# Tuning an antibody Fv against a DUF4123 domain

The starting design is an antibody Fv modelled across a helix and the neighbouring loops of a DUF4123 domain-containing protein from Rhodanobacteraceae.

Target: MRIVFKHEQQHIYAVLDGCMLAELPQRLQSSGCPCSCLFSGTLDPMLESAAPWLVELPAQAPFTRAILREVWNEHAGILLQTAAEIDLYTVRHHLRRFLRVSGPGGAPMLFRFYDPRAFRITVPRLRQADYKAFIGPLQGVFTEADDTVGALYFTADGAIEGQRLSFQLATTG

Starting design: VH: EVKLEESGGGLVQPGGSMKLSCAASGFKLEDYSMDWVRQSPEKGLEWVAEIDEYFGIIAIHYAESVKGRFTVSRDDSKSSVYLQMNSLRAEDTGIYYCSGAERAYWGQGTLVTVSA VL: QVVLTQSPGIMSASPGEKVTITCSASSSVDELYWFQQKPGTSPKLWIYSTSNLISGVPARFRGSGSGTSYSLTISRMEAEDAATYYCQQEKDGIVTFGGGTKLEIK

Predicted starting complex, target first:
Amino acid sequence: MRIVFKHEQQHIYAVLDGCMLAELPQRLQSSGCPCSCLFSGTLDPMLESAAPWLVELPAQAPFTRAILREVWNEHAGILLQTAAEIDLYTVRHHLRRFLRVSGPGGAPMLFRFYDPRAFRITVPRLRQADYKAFIGPLQGVFTEADDTVGALYFTADGAIEGQRLSFQLATTG
Amino acid sequence: EVKLEESGGGLVQPGGSMKLSCAASGFKLEDYSMDWVRQSPEKGLEWVAEIDEYFGIIAIHYAESVKGRFTVSRDDSKSSVYLQMNSLRAEDTGIYYCSGAERAYWGQGTLVTVSA
Amino acid sequence: QVVLTQSPGIMSASPGEKVTITCSASSSVDELYWFQQKPGTSPKLWIYSTSNLISGVPARFRGSGSGTSYSLTISRMEAEDAATYYCQQEKDGIVTFGGGTKLEIK
Repeated sequence: MRIVFKHEQQHIYAVLDGCMLAELPQRLQSSGCPCSCLFSGTLDPMLESAAPWLVELPAQAPFTRAILREVWNEHAGILLQTAAEIDLYTVRHHLRRFLRVSGPGGAPMLFRFYDPRAFRITVPRLRQADYKAFIGPLQGVFTEADDTVGALYFTADGAIEGQRLSFQLATTG
Repeated sequence: EVKLEESGGGLVQPGGSMKLSCAASGFKLEDYSMDWVRQSPEKGLEWVAEIDEYFGIIAIHYAESVKGRFTVSRDDSKSSVYLQMNSLRAEDTGIYYCSGAERAYWGQGTLVTVSA
Repeated sequence: QVVLTQSPGIMSASPGEKVTITCSASSSVDELYWFQQKPGTSPKLWIYSTSNLISGVPARFRGSGSGTSYSLTISRMEAEDAATYYCQQEKDGIVTFGGGTKLEIK
């Protein structure tokens, strides 16, 4: 993940899918990494465990390397890149705006943008203005590619289908 | 650096009208929800209105105390938010703050005095 | 609309003393925030989502609570913590603030 943590004046966040990761809230609480649930209100434990969680991933935190090895290519989340002044609160505020969208026929739907499969299907079909609004205050979004080789990188001024990047995730050690 | 700067406050008689402006810089206004919050010694902090526009959705909310009298609007091309205040009352007196991203960013406020 | 009641309205604390400020809601809320305000300045968002500290807020601050009962705790009072603290909630797009708690240093 060196390409993701390339610039020391940047923050890296993950949106992790509680449906795909066992005991996610407890694991995040034990990690010492700043984190927040994207759903509002007092949730019962079942819903809280299945919810999407936003977490800041410091490059040197032991949790960062461990969780990325578990998550990548497992459909379990996406990575977000920001400038250093963009904090967890700002990212949370932005992402929560997009959890509910209008589906076919105008019906409200949960947009599971944190699922790389849903991301890759939905994002290229957005109007250019909506795509830019979705990237918003972020510098970029990293997702797994559909062939499990490398990553896709999405920026406000980049191609809406994403730029394919070659990078290694260390699998040994 | 994010900066919000309010203007347009002053003295107005009851029943009068006034329009406040908020100029934003250091961020794209379209990326955040925006609010007006007022403060007085008698009532403390009182939220007034919120406006957010994204994905073709317009979300506007008003405090019950101002509904029907105040109108919030924004112009992203001018990086500005506005509060049109009509039928002003003495209890509308206070410092009016422009605020953004669910009250994470604040201006310095503009004083509105409603007095005969 | 949800009414927030803060207690106490005013309190004093000596340096190093533990401080607890409470915020009671008339019904359940979607989001609970805390703000700090010093005289002559705008409010500052201090704690969001009940317990998350805004970047730069000292670790001696803690937010907690659920349902209708929330608190802000300072583990060891510092002189710079003297300020007025407000809780704020959001429910269905409607925002209300508590009446504030003025915290003074002894």

Binder residues are marked HC (heavy chain) or LC (light chain), with numbering sequential along each chain rather than by an antibody scheme.

HC CDR3 makes backbone hydrogen bonds to target Tyr89, which also rests against LC Leu45, Tyr48 and Ile54. Further along the helix, HC Asp52 forms a salt bridge with target Arg97, while HC Tyr54 and Phe55 cover target Phe98. On the other flank, LC Asp30 and Glu31 hold the target loop at Ser40 and Gly41, and LC Glu31 also pairs with target Arg92 and Arg96.

All structures and outcomes here come from a prediction model, with no assay behind them. Each step mutates the best design so far, called the reference, and is judged against it.

## The heavy chain around target Arg97

Step 1 is HC S33G+D52G. HC Ser33 only grazes target His93, whereas HC Asp52 supplies the salt bridge to target Arg97. The pair is predicted to be severely damaging, and the model finds no convincing placement for the Fv. Losing the charge pair is a plausible cause, though the glycines could also loosen the loops.

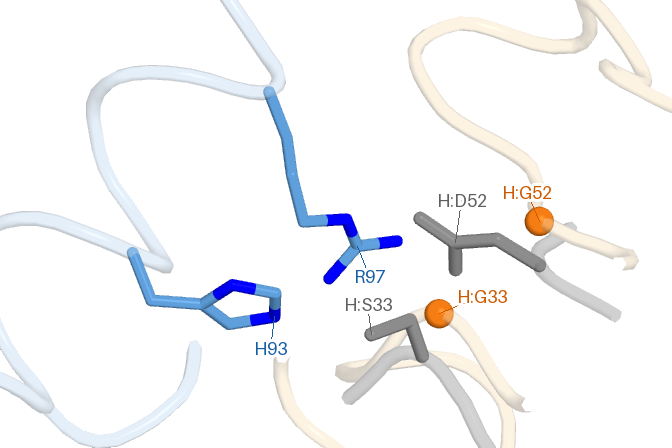
HC S33G+D52G beside target His93 and Arg97, with old side chains in gray, new ones in orange and target residues in blue. These views use one predicted model apiece and draw its polar contacts as dashes; a bond that most other predictions lack is treated as absent in the text.

Step 2 tries HC D31Q+F55H. HC Asp31 bonds through its backbone to target Arg97 and lies on Gly136 and Pro137; HC Phe55 contacts target Phe98, Asp130 and Phe134. The result is predicted to be neutral, so the reference stays. The glutamine adds a hydrogen bond to the backbone of target Gly136, while the histidine bonds to target Asp130 but leaves Phe134. Polar gains may offset lost packing.

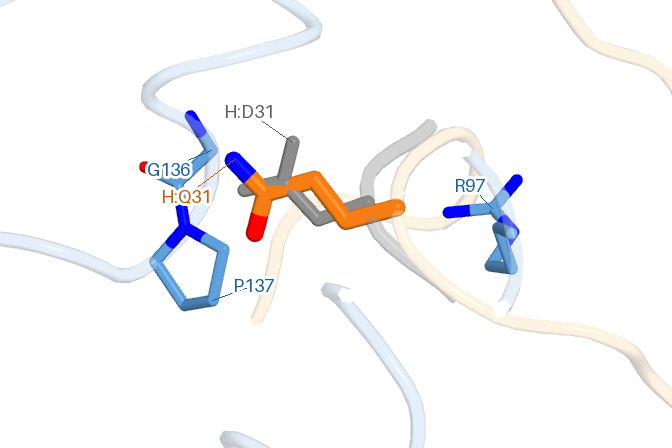
HC D31Q with target Arg97, Gly136 and Pro137.

## The light chain flank

In step 3, LC V29I+Y48W, the original valine brushes target Gly41, and the tyrosine lies against target Tyr89 and bonds to its backbone. This variant ranks far lower. The isoleucine makes no lasting contact, and the tryptophan spreads over target Ser36, Leu88, Tyr89 and Arg92. Meanwhile LC Asp30 and Glu31 lose their bonds to target Gly41, Ser40 and Arg96, suggesting that added bulk at either site displaces LC CDR1.

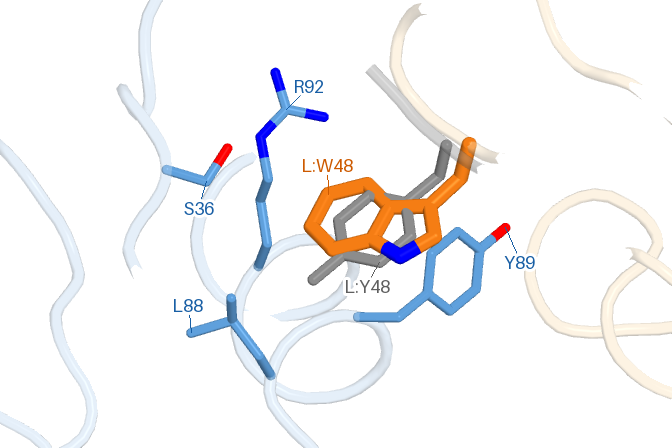
LC Y48W among target Ser36, Leu88, Tyr89 and Arg92.

Step 4, LC D30Y+N52Q, replaces an aspartate that pairs backbone to backbone with target Gly41 and an asparagine bonded to the backbone of target Cys35. Predicted binding is weaker. The tyrosine merely rests on target Gly41, and the glutamine scarcely reaches the target. Light chain bonds to target Ser40, Thr42 and Arg96 also disappear, so this flank probably sits less snugly.

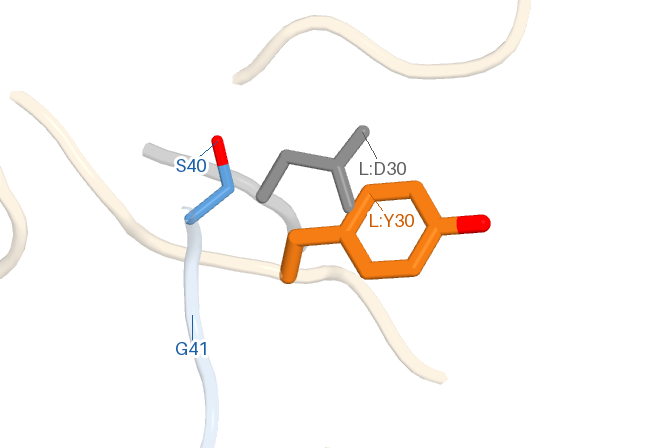
LC D30Y next to target Ser40 and Gly41.

## HC CDR3 and the target helix

Step 5 combines HC E102L with LC Y33D. The glutamate contacts target His93 and makes a backbone bond to Tyr89, which the tyrosine only skims. By the model, this design is much less likely to bind. No reliable complex emerges, so contacts cannot tell us which mutation is responsible.

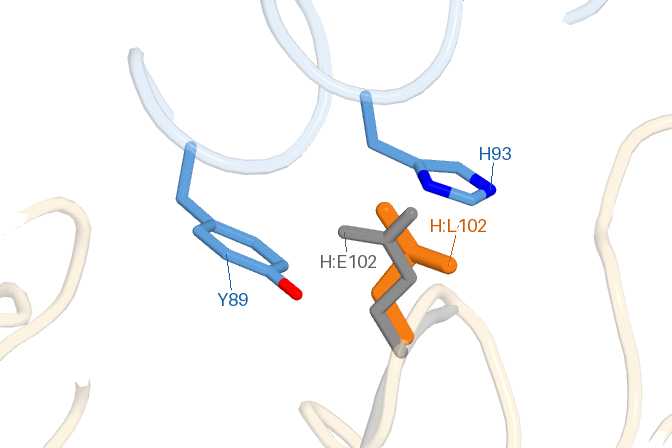
HC E102L overlaid on the reference pose, with target Tyr89 and His93.

Step 6 is HC A104G alone, removing a methyl group that sits against target Tyr89. It is predicted to be beneficial and becomes the reference. The glycine hardly contacts the target, but HC Tyr105 gains a hydrogen bond to target Thr90, and LC Tyr48 reaches target Arg92. Extra room or backbone freedom probably lets the neighbours settle.

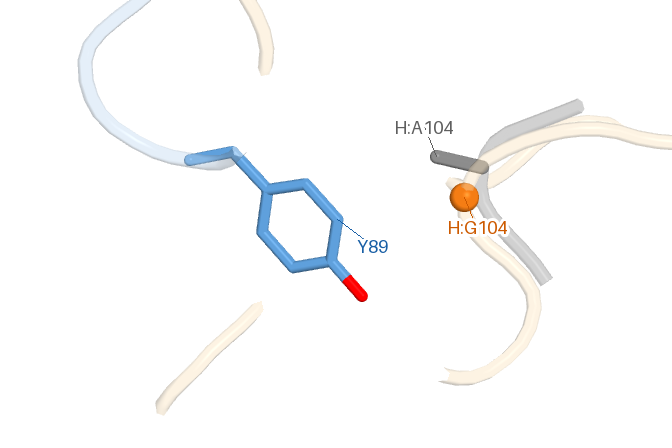
HC A104G beside target Tyr89.

Step 7 makes HC S33D+E102G. In the current reference, the serine's backbone bonds to target His93, and the glutamate has a salt bridge to target Arg96 alongside its Tyr89 and His93 contacts. The variant ranks higher, and both mutations carry forward. The aspartate touches and hydrogen-bonds target His93, while the glycine's backbone bonds to target Tyr89 and His93. A closer polar fit to the helix may outweigh the lost salt bridge, although neither mutation can be credited separately.

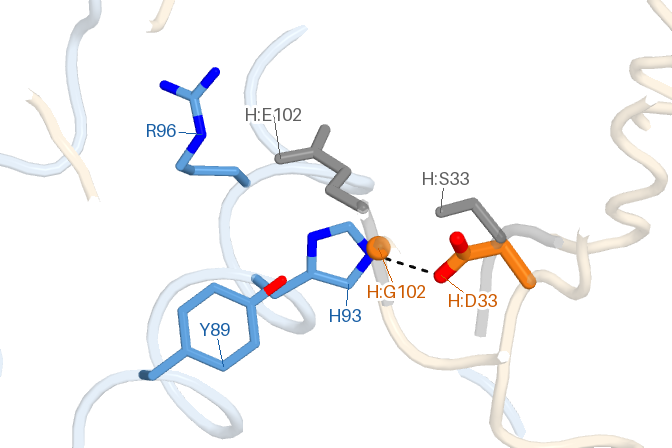
HC S33D+E102G with target Tyr89, His93 and Arg96.

## The CDR2 loops and their neighbours

Step 8, HC D52W, changes only the aspartate paired with target Arg97. Predicted binding is much weaker. Tryptophan lies against the arginine but cannot balance its charge. HC Tyr54 loses its bond to the backbone of target Arg97, and HC Phe55 leaves target Phe134. Both lost charge and added bulk probably matter, and a new backbone bond from HC Gly56 to target Asp130 does not compensate.

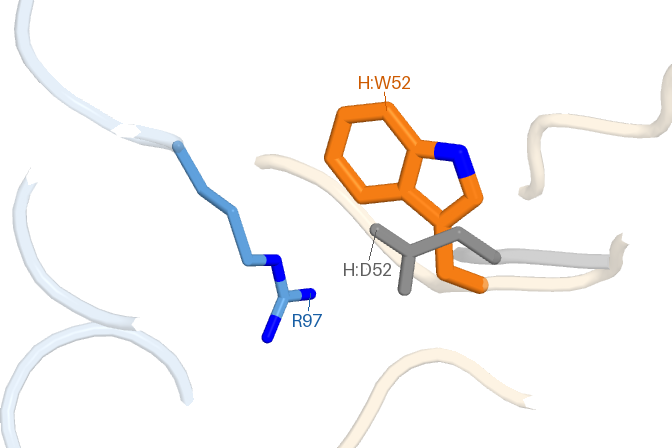
HC D52W next to target Arg97.

Step 9 pairs HC G56N with LC Y48N. The glycine is in marginal contact with target Arg127 and Asp130, while the tyrosine now spans target Leu88, Tyr89 and Arg92. The combination is predicted to be strongly deleterious. HC Asn56 gains a hydrogen bond to target Arg127, but LC Asn48 retains only target Tyr89. Losing the ring's broad coverage is a likely contributor.

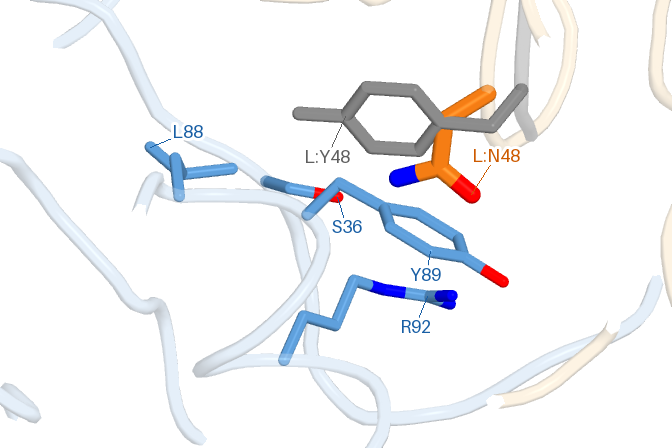
LC Y48N with target Ser36, Leu88, Tyr89 and Arg92.

Step 10 is HC D33I+F55M. The aspartate bonds to target His93, and the phenylalanine occupies a mostly hydrophobic target patch of Phe98, Val101, Phe111, Leu126, Asp130 and Phe134. The design ranks far below the reference. Isoleucine still touches target His93 without the hydrogen bond, and methionine reaches only target Phe98, Leu126 and Asp130. Either loss could explain the drop.

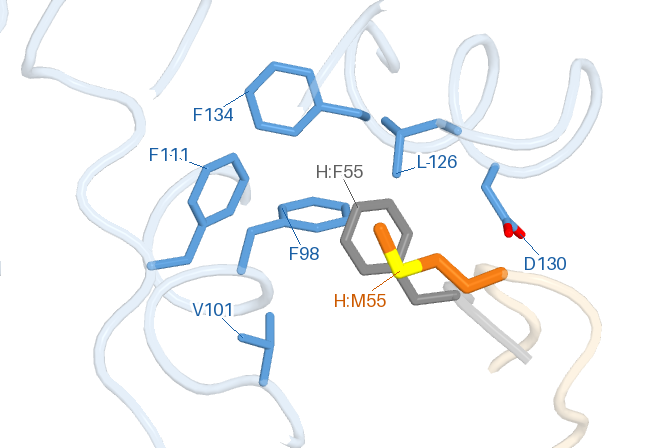
HC F55M among target Phe98, Val101, Phe111, Leu126, Asp130 and Phe134.

Step 11 brings HC D31Y together with LC Y33V. The aspartate lies on target Gly136 and Pro137 with its backbone bonded to Arg97; the original tyrosine grazes target Tyr89. The pair is predicted to be tolerated, without a gain, and is not kept. HC Tyr31 preserves the aspartate's contacts, while the valine has no stable ones. The bonds from HC Ala101 to target Tyr89 and from LC Glu31 to target Arg96 vanish, so neither seems indispensable here.

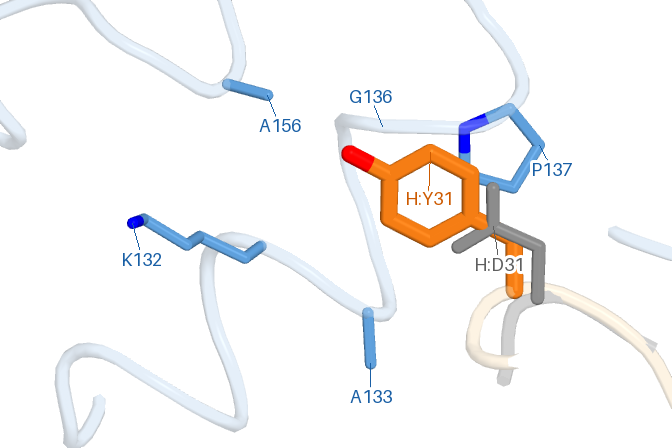
HC D31Y near target Lys132, Gly136 and Pro137.

Step 12, HC Y54E, replaces a ring that covers target Arg97 and Phe98 and bonds to the arginine's backbone. The model rates it less likely to bind. Glutamate still touches target Arg97 but forms no salt bridge, and the other interactions go. This site apparently benefits more from an aromatic surface than from another negative charge.

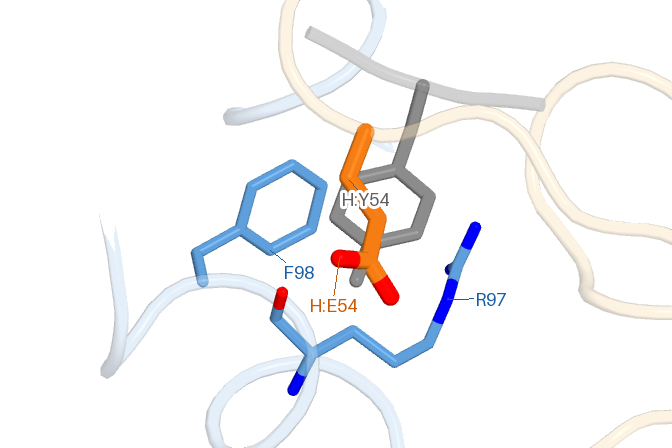
HC Y54E beside target Arg97 and Phe98.

Step 13 is LC N52T, at the asparagine bonded to the backbone of target Cys35. Predicted binding is about the same, and the reference is unchanged. Threonine loses the bond and only brushes target Cys35 and Ser36. That bond therefore looks dispensable, which makes LC D30Y the likelier culprit in step 4.

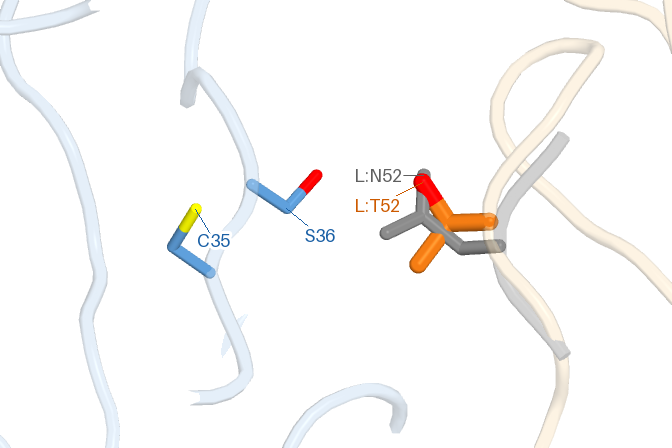
LC N52T with target Cys35 and Ser36.

Step 14 joins HC E53L to LC Y48N. The glutamate has only faint contact with target Arg97, whereas the tyrosine covers target Leu88, Tyr89 and Arg92. The variant ranks far lower, with no dependable docking arrangement. Its overlap with step 9 points toward LC Y48N, though the heavy chain mutation may contribute.

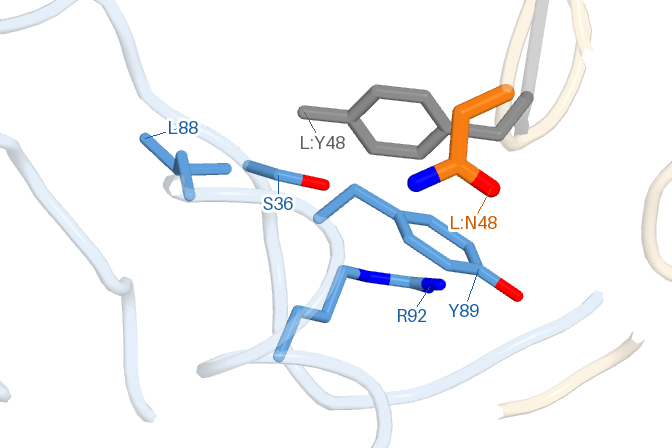
LC Y48N overlaid on the reference pose, with target Ser36, Leu88, Tyr89 and Arg92.

## Around target Tyr89, Thr90 and Pro137

Step 15 makes HC D31F+A101N. The aspartate rests on target Gly136 and Pro137 and bonds through its backbone to Arg97; the alanine's backbone bonds to target Tyr89. The pair is predicted to be advantageous and becomes the reference. Those contacts persist, while phenylalanine also reaches target Lys132 and asparagine touches and hydrogen-bonds target Thr90. Either addition, or both, could account for the gain.

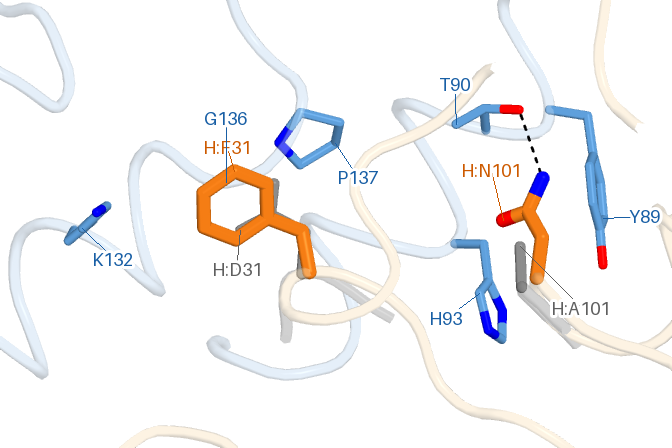
HC D31F+A101N with target Tyr89, Thr90, His93, Lys132, Gly136 and Pro137.

Step 16 combines HC Y32K with LC D30T. The tyrosine leans on target Pro137, and the aspartate has the backbone pairing with target Gly41. Predicted binding is far weaker. Both replacements make only glancing contact, and LC Glu31 lets go of target Arg96. A lysine near target Arg97 may be unfavorable, and the loosened LC CDR1 echoes step 4.

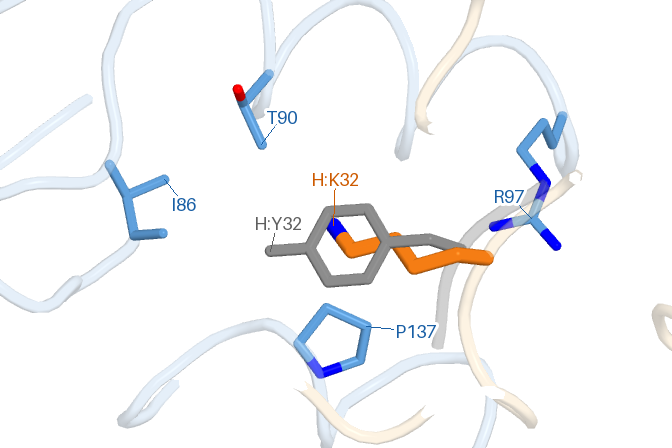
HC Y32K near target Ile86, Thr90, Arg97 and Pro137.

Step 17 is HC R103M with LC Y48I. The arginine skims target Tyr89, and the tyrosine spans target Leu88, Tyr89 and Arg92. This pair is predicted to be deleterious. Methionine remains peripheral, while isoleucine keeps only target Tyr89. As in step 9, reduced coverage of the helix is a plausible reason.

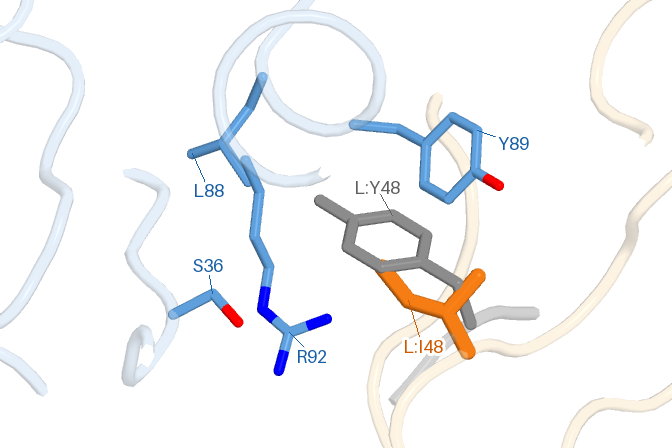
LC Y48I among target Ser36, Leu88, Tyr89 and Arg92.

## The whole interface

The best design is the one from step 15, carrying HC D31F+S33D+A101N+E102G+A104G and the original light chain. It ranks far higher than the start, and the model is confident in its interface.

Final design: VH: EVKLEESGGGLVQPGGSMKLSCAASGFKLEFYDMDWVRQSPEKGLEWVAEIDEYFGIIAIHYAESVKGRFTVSRDDSKSSVYLQMNSLRAEDTGIYYCSGNGRGYWGQGTLVTVSA VL: QVVLTQSPGIMSASPGEKVTITCSASSSVDELYWFQQKPGTSPKLWIYSTSNLISGVPARFRGSGSGTSYSLTISRMEAEDAATYYCQQEKDGIVTFGGGTKLEIK

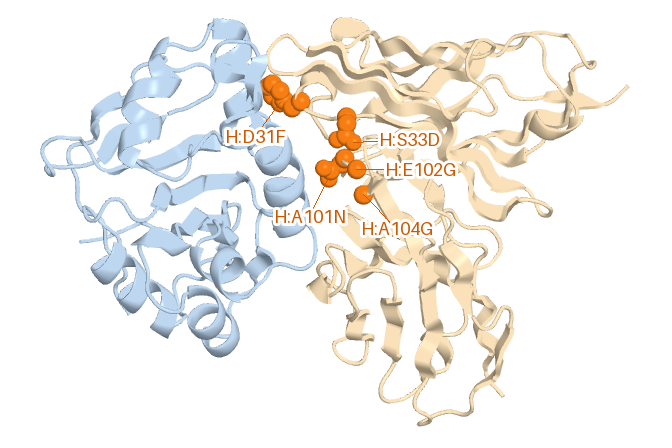
The final complex, with the target in pale blue, the binder in pale orange and side chains that differ from the start as orange spheres.

The predictions favor a close fit along the target helix from Tyr89 to Phe98. The clearest evidence comes from single mutations: aspartate beats tryptophan at HC 52 opposite target Arg97, tyrosine beats glutamate at HC 54, and glycine beats alanine at HC 104 beside target Tyr89. Paired mutations support small or polar residues facing target Thr90 and His93, namely HC Asp33, Asn101 and Gly102.

With less certainty, they favor a ring at HC 55 near target Phe98, and tyrosine at LC 48, where larger and smaller replacements all appear in lower-ranked pairs. HC 31 accepts varied side chains, probably because its bond to target Arg97 uses the backbone, and LC 52 tolerates threonine.

The changes to avoid, by the model, are those that remove the charge partner of target Arg97, strip aromatic packing from the helix, or disturb the backbone pairing between LC Asp30 and target Gly41.